A tryptophan sat in a loop at one edge of this site, beside a largely hydrophobic helical face. It belonged to our target, restriction endonuclease subunit S from Lactobacillales, and facing it was a 75-residue minibinder. The structures here were all modelled, so every effect on binding is a prediction rather than a measurement.

The target: MQKLFPKNGSKFPQLRFAGFADAWEECKLGDITTWTKGQGLSKEYLNNERYGSEAVHYADLYKFSPVMQEVIHWTNSDDGRIIPDNSLLFPASDVTPVGLARTSTLRLSGVKAGGDVIIGQLSERINSSFMSYQINANSKKILPLITGTTVKHVQAKSLATMSVTITNMAEQTAISGLFERIDNLIALHQRKLEKLQELKKGYLQKMFC

The starting binder: SNLELAEKIVEAMKEQGKYPEKGVEIVKKLGKLAEKMGSPEMHELLKKLLEAAKNGASAEKIFDIQTKIVDVAEQ

Predicted complex (target, then binder):
């Protein structure tokens, strides 16, 4: 006789309750990540004039949003490590712990990472924007992983121990897409305000002539 | 204020104890966006979001309301 008979032979549990919160799987970041590290590209090899390959210096990451559409440095050097698609970037050192409690991903291909950039390429079943937004929402989880006295450090081995939550790709895409739409709107309205302020300044200058 | 309203929504969601942290972070961002835009329609939707969170609405319902706020902001 089989022990596998359903108790009531029905639709238990209710499928409608399986929304975003209750269906999520917990795992360690290391179980979904392949770790590498950038190399070279100290500041003397970088420019801000868009000449050469796109590049990321570790200090750029202190100012990056969770999802970046562009970089702020370029290089003509042959050095650097190409950042694989679907990767998280972590700064490996800073003078403050708060500076290390962050991550970013790029909506760009072919970007070179310099030294002290930790590269975590995510499994294909994980959307890097989704994971970047999640980790930044819980960035305090990074703080206990930081070591050092004067210069603070974090290692990929330690980051790999962080617990993260994942779900199916459709939900990951929906959630990260909503975050990206909101961030794009905020940036757009900030640019509009800046342009209006510049126009106002030009009118005032003309009125005094 | 939209920022004060967003803080109340975050508190209500945390009190329910069943919402993922990224859902809470979306609310923080929505409050900031609504404050920048000053839209009365977004403000009313934030009020609806607060009531839904206080009533323990499903995460899908919360996400649907959050999506509507962004839809309004994009118009």
């Amino acid at each position: 006789m089989q022990k596998l008979f359903p108790k009531n032979g029905s639709k238990f549990p209710q499928l409608r309750f399986a929304g975003f919160a209750d269906a999520w799987e917990e795992c360690k970041l290391g179980d979904i990540t392949t770790w590498t590290k950038g190399q070279g590209l100290s500041k003397e090899y970088l420019n801000n004039e868009r000449y050469g390959s796109e590049a990321v210096h570790y200090a750029d990451l202190y100012k990056f949003s969770p999802v970046m559409q562009e970089v702020i440095h370029w290089t003509n050097s042959d050095d650097g490590r190409i950042i694989p698609d679907n990767s998280l970037l972590f700064p490996a050192s800073d003078v403050t712990p708060v500076g290390l409690a962050r991550t970013s991903t790029l909506r760009l291909s072919g970007v070179k990472a310099g030294g002290d950039v930790i590269i975590g390429q995510l499994s294909e079943r994980i959307n890097s924007s989704f994971m970047s937004y999640q980790i930044n929402a819980n960035s305090k989880k990074i703080l206990p992983l930081i070591t050092g006295t004067t210069v603070k450090h974090v290692q990929a081995k330690s980051l790999a121990t962080m617990s993260v939550t994942i779900t199916n790709m459709a939900e990951q895409t929906a959630i990260s897409g909503l975050f990206e739409r909101i961030d794009n709107l905020i940036a757009l309205h900030q640019r509009k305000l800046e342009k209006l302020q510049e126009l106002k300044k030009g009118y005032l200058q003309k009125m005094f002539c | 204020s939209n920022l004060e309203l967003a803080e109340k929504i975050v508190e209500a969601m945390k009190e329910q104890g069943k919402y993922p942290e990224k859902g809470v972070e979306i609310v923080k961002k929505l409050g900031k966006l609504a404050e920048k835009m000053g839209s009365p329609e977004m403000h009313e939707l934030l009020k609806k979001l607060l009531e839904a969170a206080k009533n323990g609405a499903s995460a899908e319902k919360i996400f649907d309301i959050q999506t509507k706020i962004v839809d309004v902001a994009e118009q």

The binder laid helices 2 and 4 across the site. Each mutant was made from, and compared with, the best design so far, which I'll call the template. Mutated positions are always the binder's.

## Mutant 1

If tested, G to F at position 23 with E to Q at position 60 should come out far ahead of the start. On helix 4, E60 had grazed target R16, whereas Q60 hydrogen-bonded to the backbone of target A18. F23 made no steady target contact, though replacing glycine may have stabilized helix 2. Either mutation could have been responsible, and both entered the template.

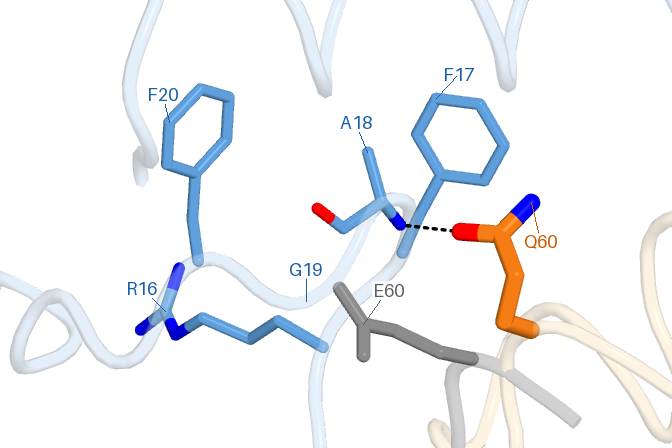
E to Q at position 60 near target R16 and A18, with the old side chain gray, the new one orange and target residues blue. These views use one predicted model apiece and draw its polar contacts as dashes; the description keeps to bonds found in a majority of the models.

## Mutant 2

With F to Y at position 63, the predicted interaction kept roughly the template's strength. Both rings lay against target A174 and L178. Tyrosine also reached target F17 and F20, but the extra contact brought no clear benefit, and phenylalanine stayed.

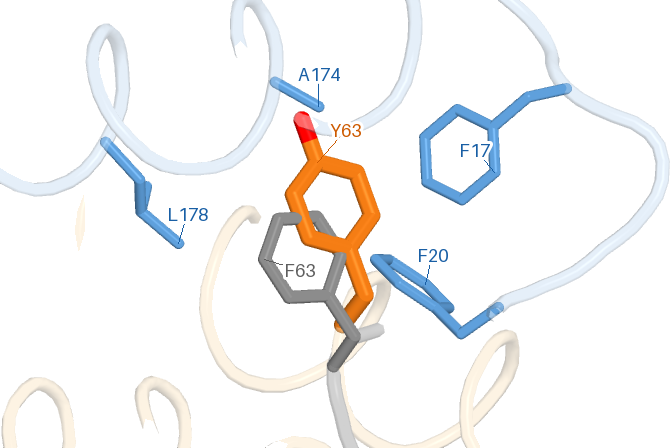
F to Y at position 63 among target F17, F20, A174 and L178.

## Mutant 3

G to Q at position 17 with D to G at position 71 greatly weakened predicted binding, leaving no reliable pose. G17, in a loop, had made no steady target contact, while D71 had formed a salt bridge with target R181. Losing that bridge was a plausible cause, though either mutation might have disturbed the fold.

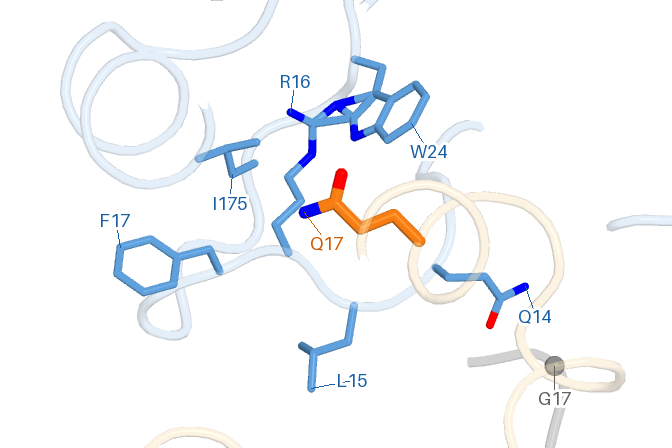
G to Q at position 17, overlaid on the template's pose, near target R16, F17 and W24.

## Mutant 4

In a test, I to V at position 26 with A to S at position 73 should fall far behind the template. The binder could not be placed with confidence. I26 had rested on target L178 and F179, and the shorter valine may have underfilled that space. Serine also added polarity where A73 had brushed target L185 and H189.

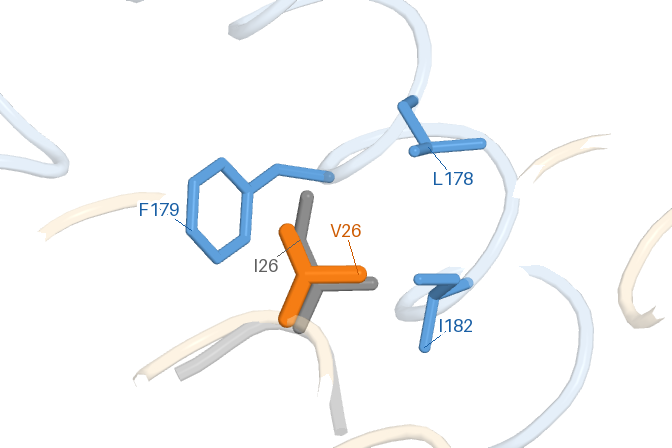
I to V at position 26 beside target L178, F179 and I182.

## Mutant 5

With A to Q at position 73 alone, the modelled interaction lost much of its strength, and no dependable pose emerged. Alanine's faint contacts with target L185 and H189 hardly explained this. Perhaps this spot on helix 4 could not accommodate a longer, polar side chain.

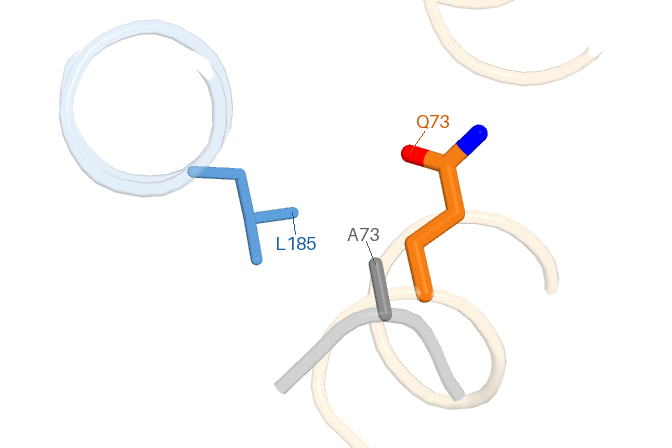
A to Q at position 73 beside target L185.

## Mutant 6

E to K at position 25 sharply weakened predicted binding. Lysine met target A137 and F179 just as glutamate had, but further along helix 2, binder K36 lost its hold on target I186 and Q190. The charge reversal may have shifted how the helix sat.

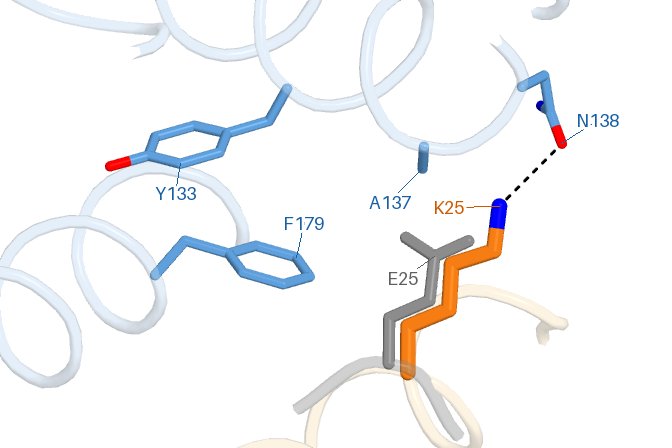
E to K at position 25 near target A137 and F179.

## Mutant 7

If tested, E to K at position 21 with T to F at position 67 should trail the template badly. The mutant's placement was uncertain. E21 had lightly touched target N138, and T67 had skimmed target L178 and R181. Either the reversed charge or crowding by the new ring could have done the damage.

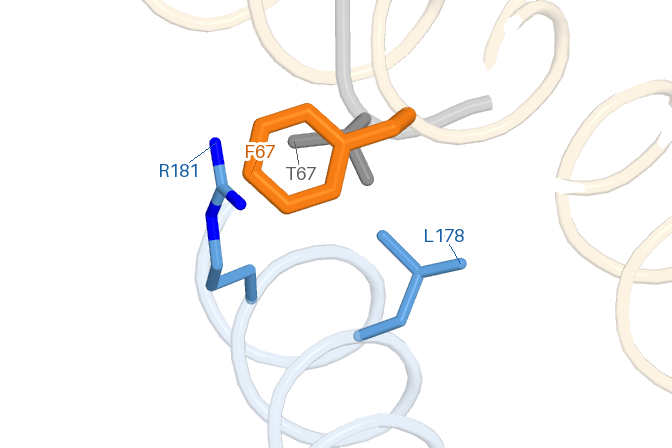
T to F at position 67 beside target L178 and R181.

## Mutant 8

With E to R at position 25 and A to F at position 73, the computed interaction became far weaker, with no trustworthy pose. E25 had leaned on target A137 and F179, and A73 had sat near target L185. The result fitted the earlier hints against positive charge at 25 and bulk at 73.

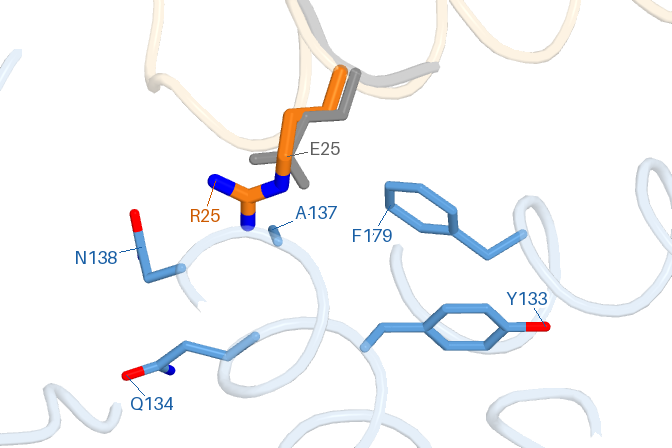
E to R at position 25, overlaid on the template's pose, near target A137 and F179.

## Mutant 9

L to K at position 33 with D to E at position 71 severely weakened predicted binding and left the pose unresolved. Lysine put a charge where leucine had covered the hydrophobic target residues L185 and I186. Glutamate kept the charge that had paired with target R181, so lysine seemed the likelier culprit, though it was never tried alone.

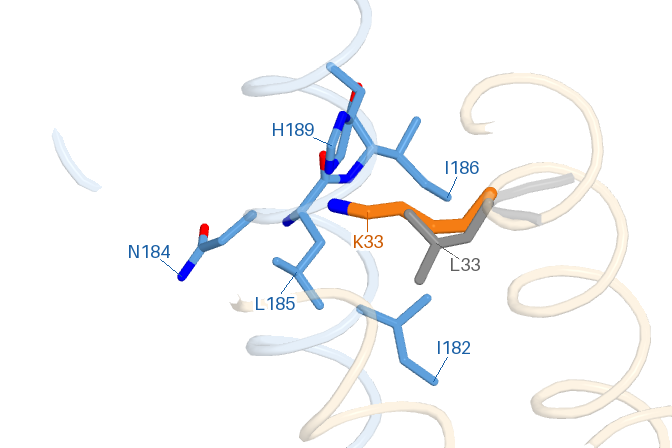
L to K at position 33, overlaid on the template's pose, near target L185 and I186.

## Mutant 10

Put to the test, K to R at position 18 with I to T at position 26 should finish far behind the template. No convincing complex appeared. K18, in a loop, had no steady target partner, so suspicion fell on the smaller, polar threonine facing target L178 and F179.

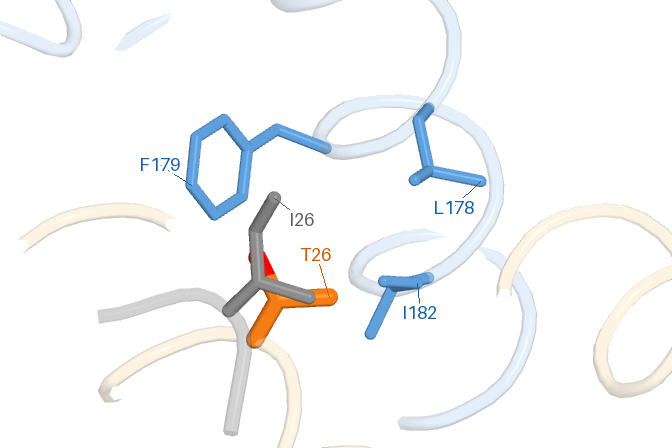
I to T at position 26 beside target L178, F179 and I182.

## Mutant 11

With K to R at position 18 and K to L at position 36, the predicted interaction gained strength. R18 made no steady target contact. K36 had touched target I186 and hydrogen-bonded to Q190, whereas leucine nestled against both and reached H189 too. That packing may have outweighed the lost bond, and both mutations were carried forward.

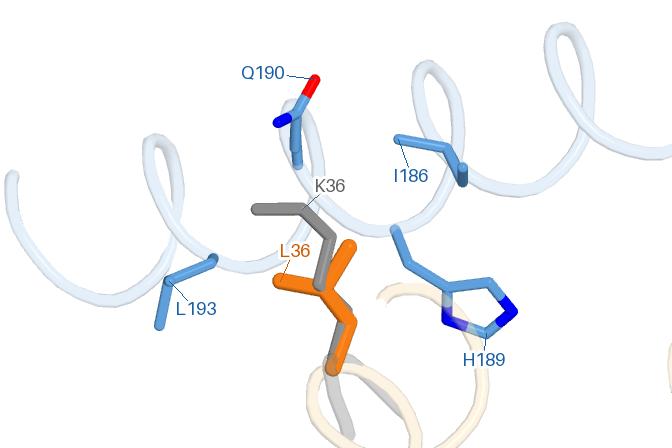
K to L at position 36 among target I186, H189, Q190 and L193.

## Mutant 12

L to F at position 36 weakened predicted binding. The ring kept contact with target I186 and Q190 but lost H189, suggesting that branched leucine fitted this surface better than a larger, flat side chain.

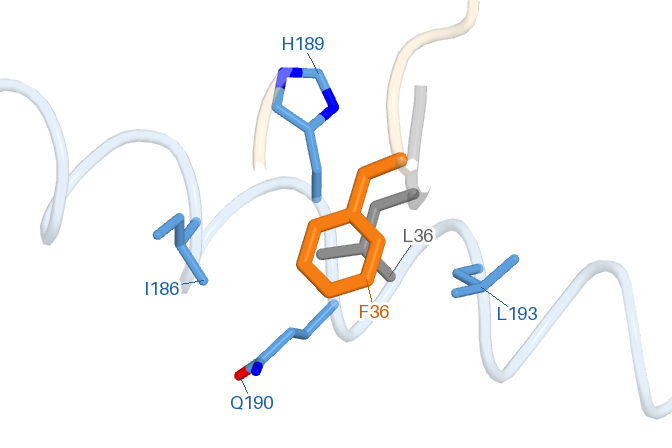
L to F at position 36 among target I186, H189, Q190 and L193.

## Mutant 13

If tested, K to L at position 22 should come out far ahead of the template. Lysine had sat among target W24, our loop tryptophan, and F130, Q134, I175 and F179. Leucine kept those neighbours and added target Y133, while binder F23 settled onto target I175. This aromatic pocket probably preferred an uncharged, hydrophobic occupant, and L22 joined the template.

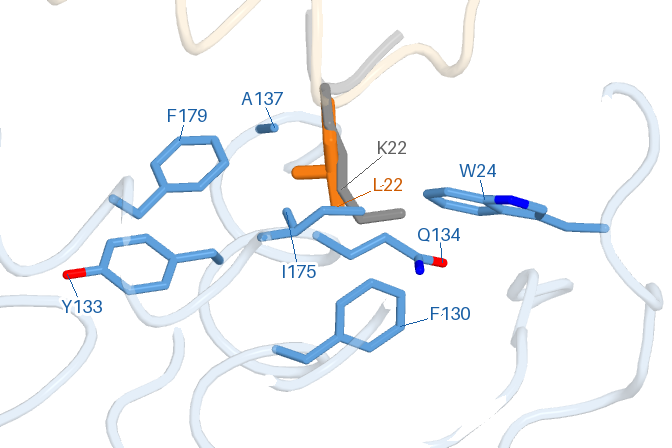
K to L at position 22 among target W24, F130, Y133 and F179.

## Mutant 14

With G to N at position 38 and Q to K at position 60, the modelled interaction held about the same strength. Neither residue at loop position 38 steadily engaged the target. K60 gave up target A18 but retained F20, which may have sufficed. Neither mutation was kept.

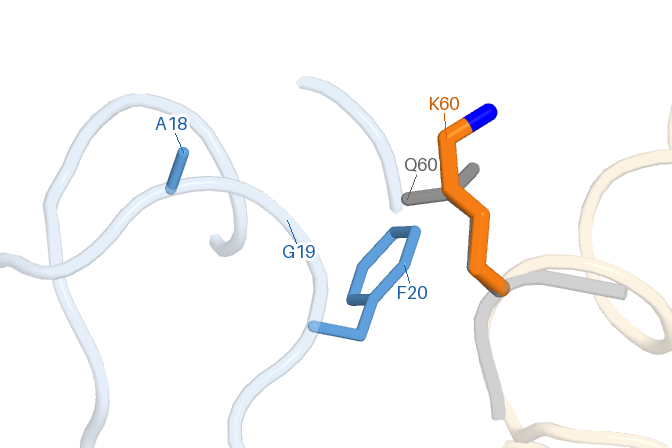
Q to K at position 60 beside target A18, G19 and F20.

## Mutant 15

K to W at position 32 with L to A at position 33 left predicted binding essentially unchanged. Both positions still touched target I186, but A33 lost target L185, and binder E21 lost its hydrogen bond to target N138. The larger W32, or new packing of binder A73 against L185, may have compensated. The template stood.

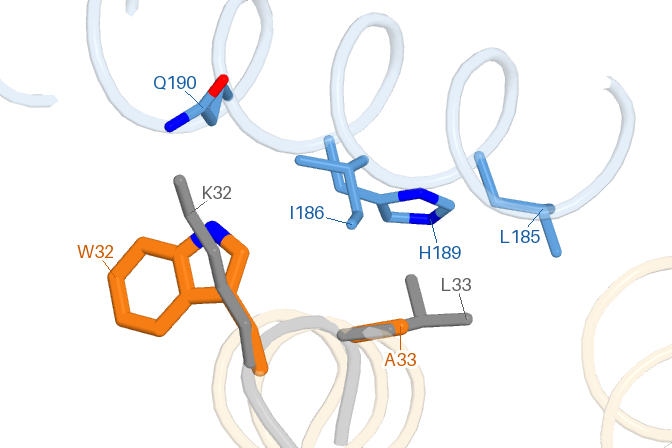
K to W at position 32 and L to A at position 33 near target L185 and I186.

## Mutant 16

In a test, F to D at position 23 with E to R at position 74 should land far behind the template. F23 had lain against target F20 and I175, and E74 had formed a salt bridge with target R181. The binder now took a different pose, with D23 paired to target K192 and R74 against target I186. Both new charges probably suited the original site poorly.

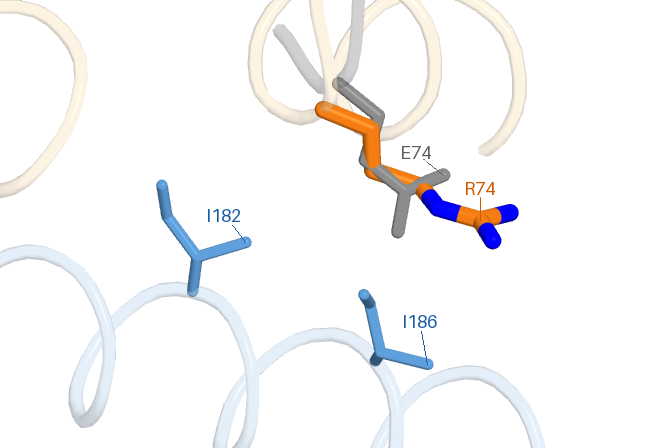
E to R at position 74 near target I182 and I186, with the template overlaid on the new pose.

## Mutant 17

With K to I at position 32 and A to G at position 59, the predicted interaction stayed about as strong. Isoleucine met target I186 as lysine had, and position 59 merely traded a glancing contact with target F20 for one with G19. Neither mutation was adopted.

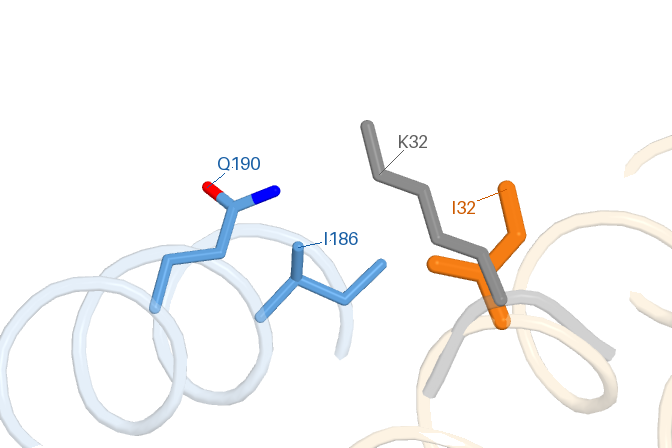
K to I at position 32 beside target I186 and Q190.

## What the target wanted

The best design was mutant 13, predicted to bind far better than the start. It carried R18, L22, F23, L36 and Q60, and its interface was modelled with confidence.

Its sequence: SNLELAEKIVEAMKEQGRYPELFVEIVKKLGKLAELMGSPEMHELLKKLLEAAKNGASAQKIFDIQTKIVDVAEQ

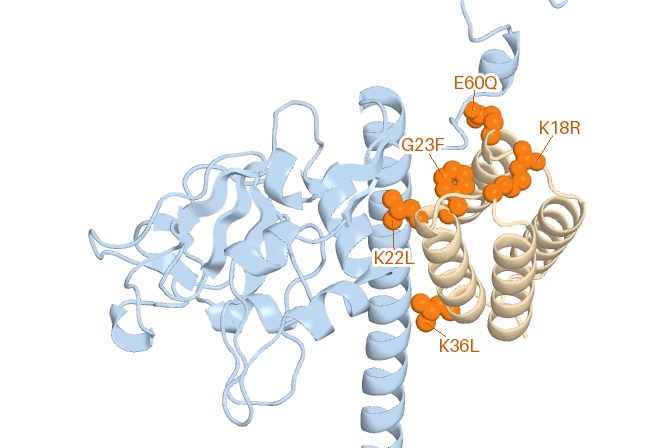
The final complex, with the target pale blue, the binder pale orange and side chains that differ from the start as orange spheres.

The predictions favored a hydrophobic stripe along binder helix 2: leucine at 22 in the aromatic pocket, isoleucine at 26 against target L178 and F179, and leucine rather than phenylalanine at 36. Phenylalanine at 23 fitted this picture, although 23 and 26 were only changed alongside other positions. On helix 4, they favored an aromatic ring at 63 and keeping D71 and E74 opposite target R181. Positions 32, 38, 59 and 60 appeared more forgiving.

They argued against positive charge at 25 and against replacing the small alanine at 73. Less directly, through paired mutations, they also warned against shrinking 26, putting charge at 23 or 33, and removing the acids that held target R181.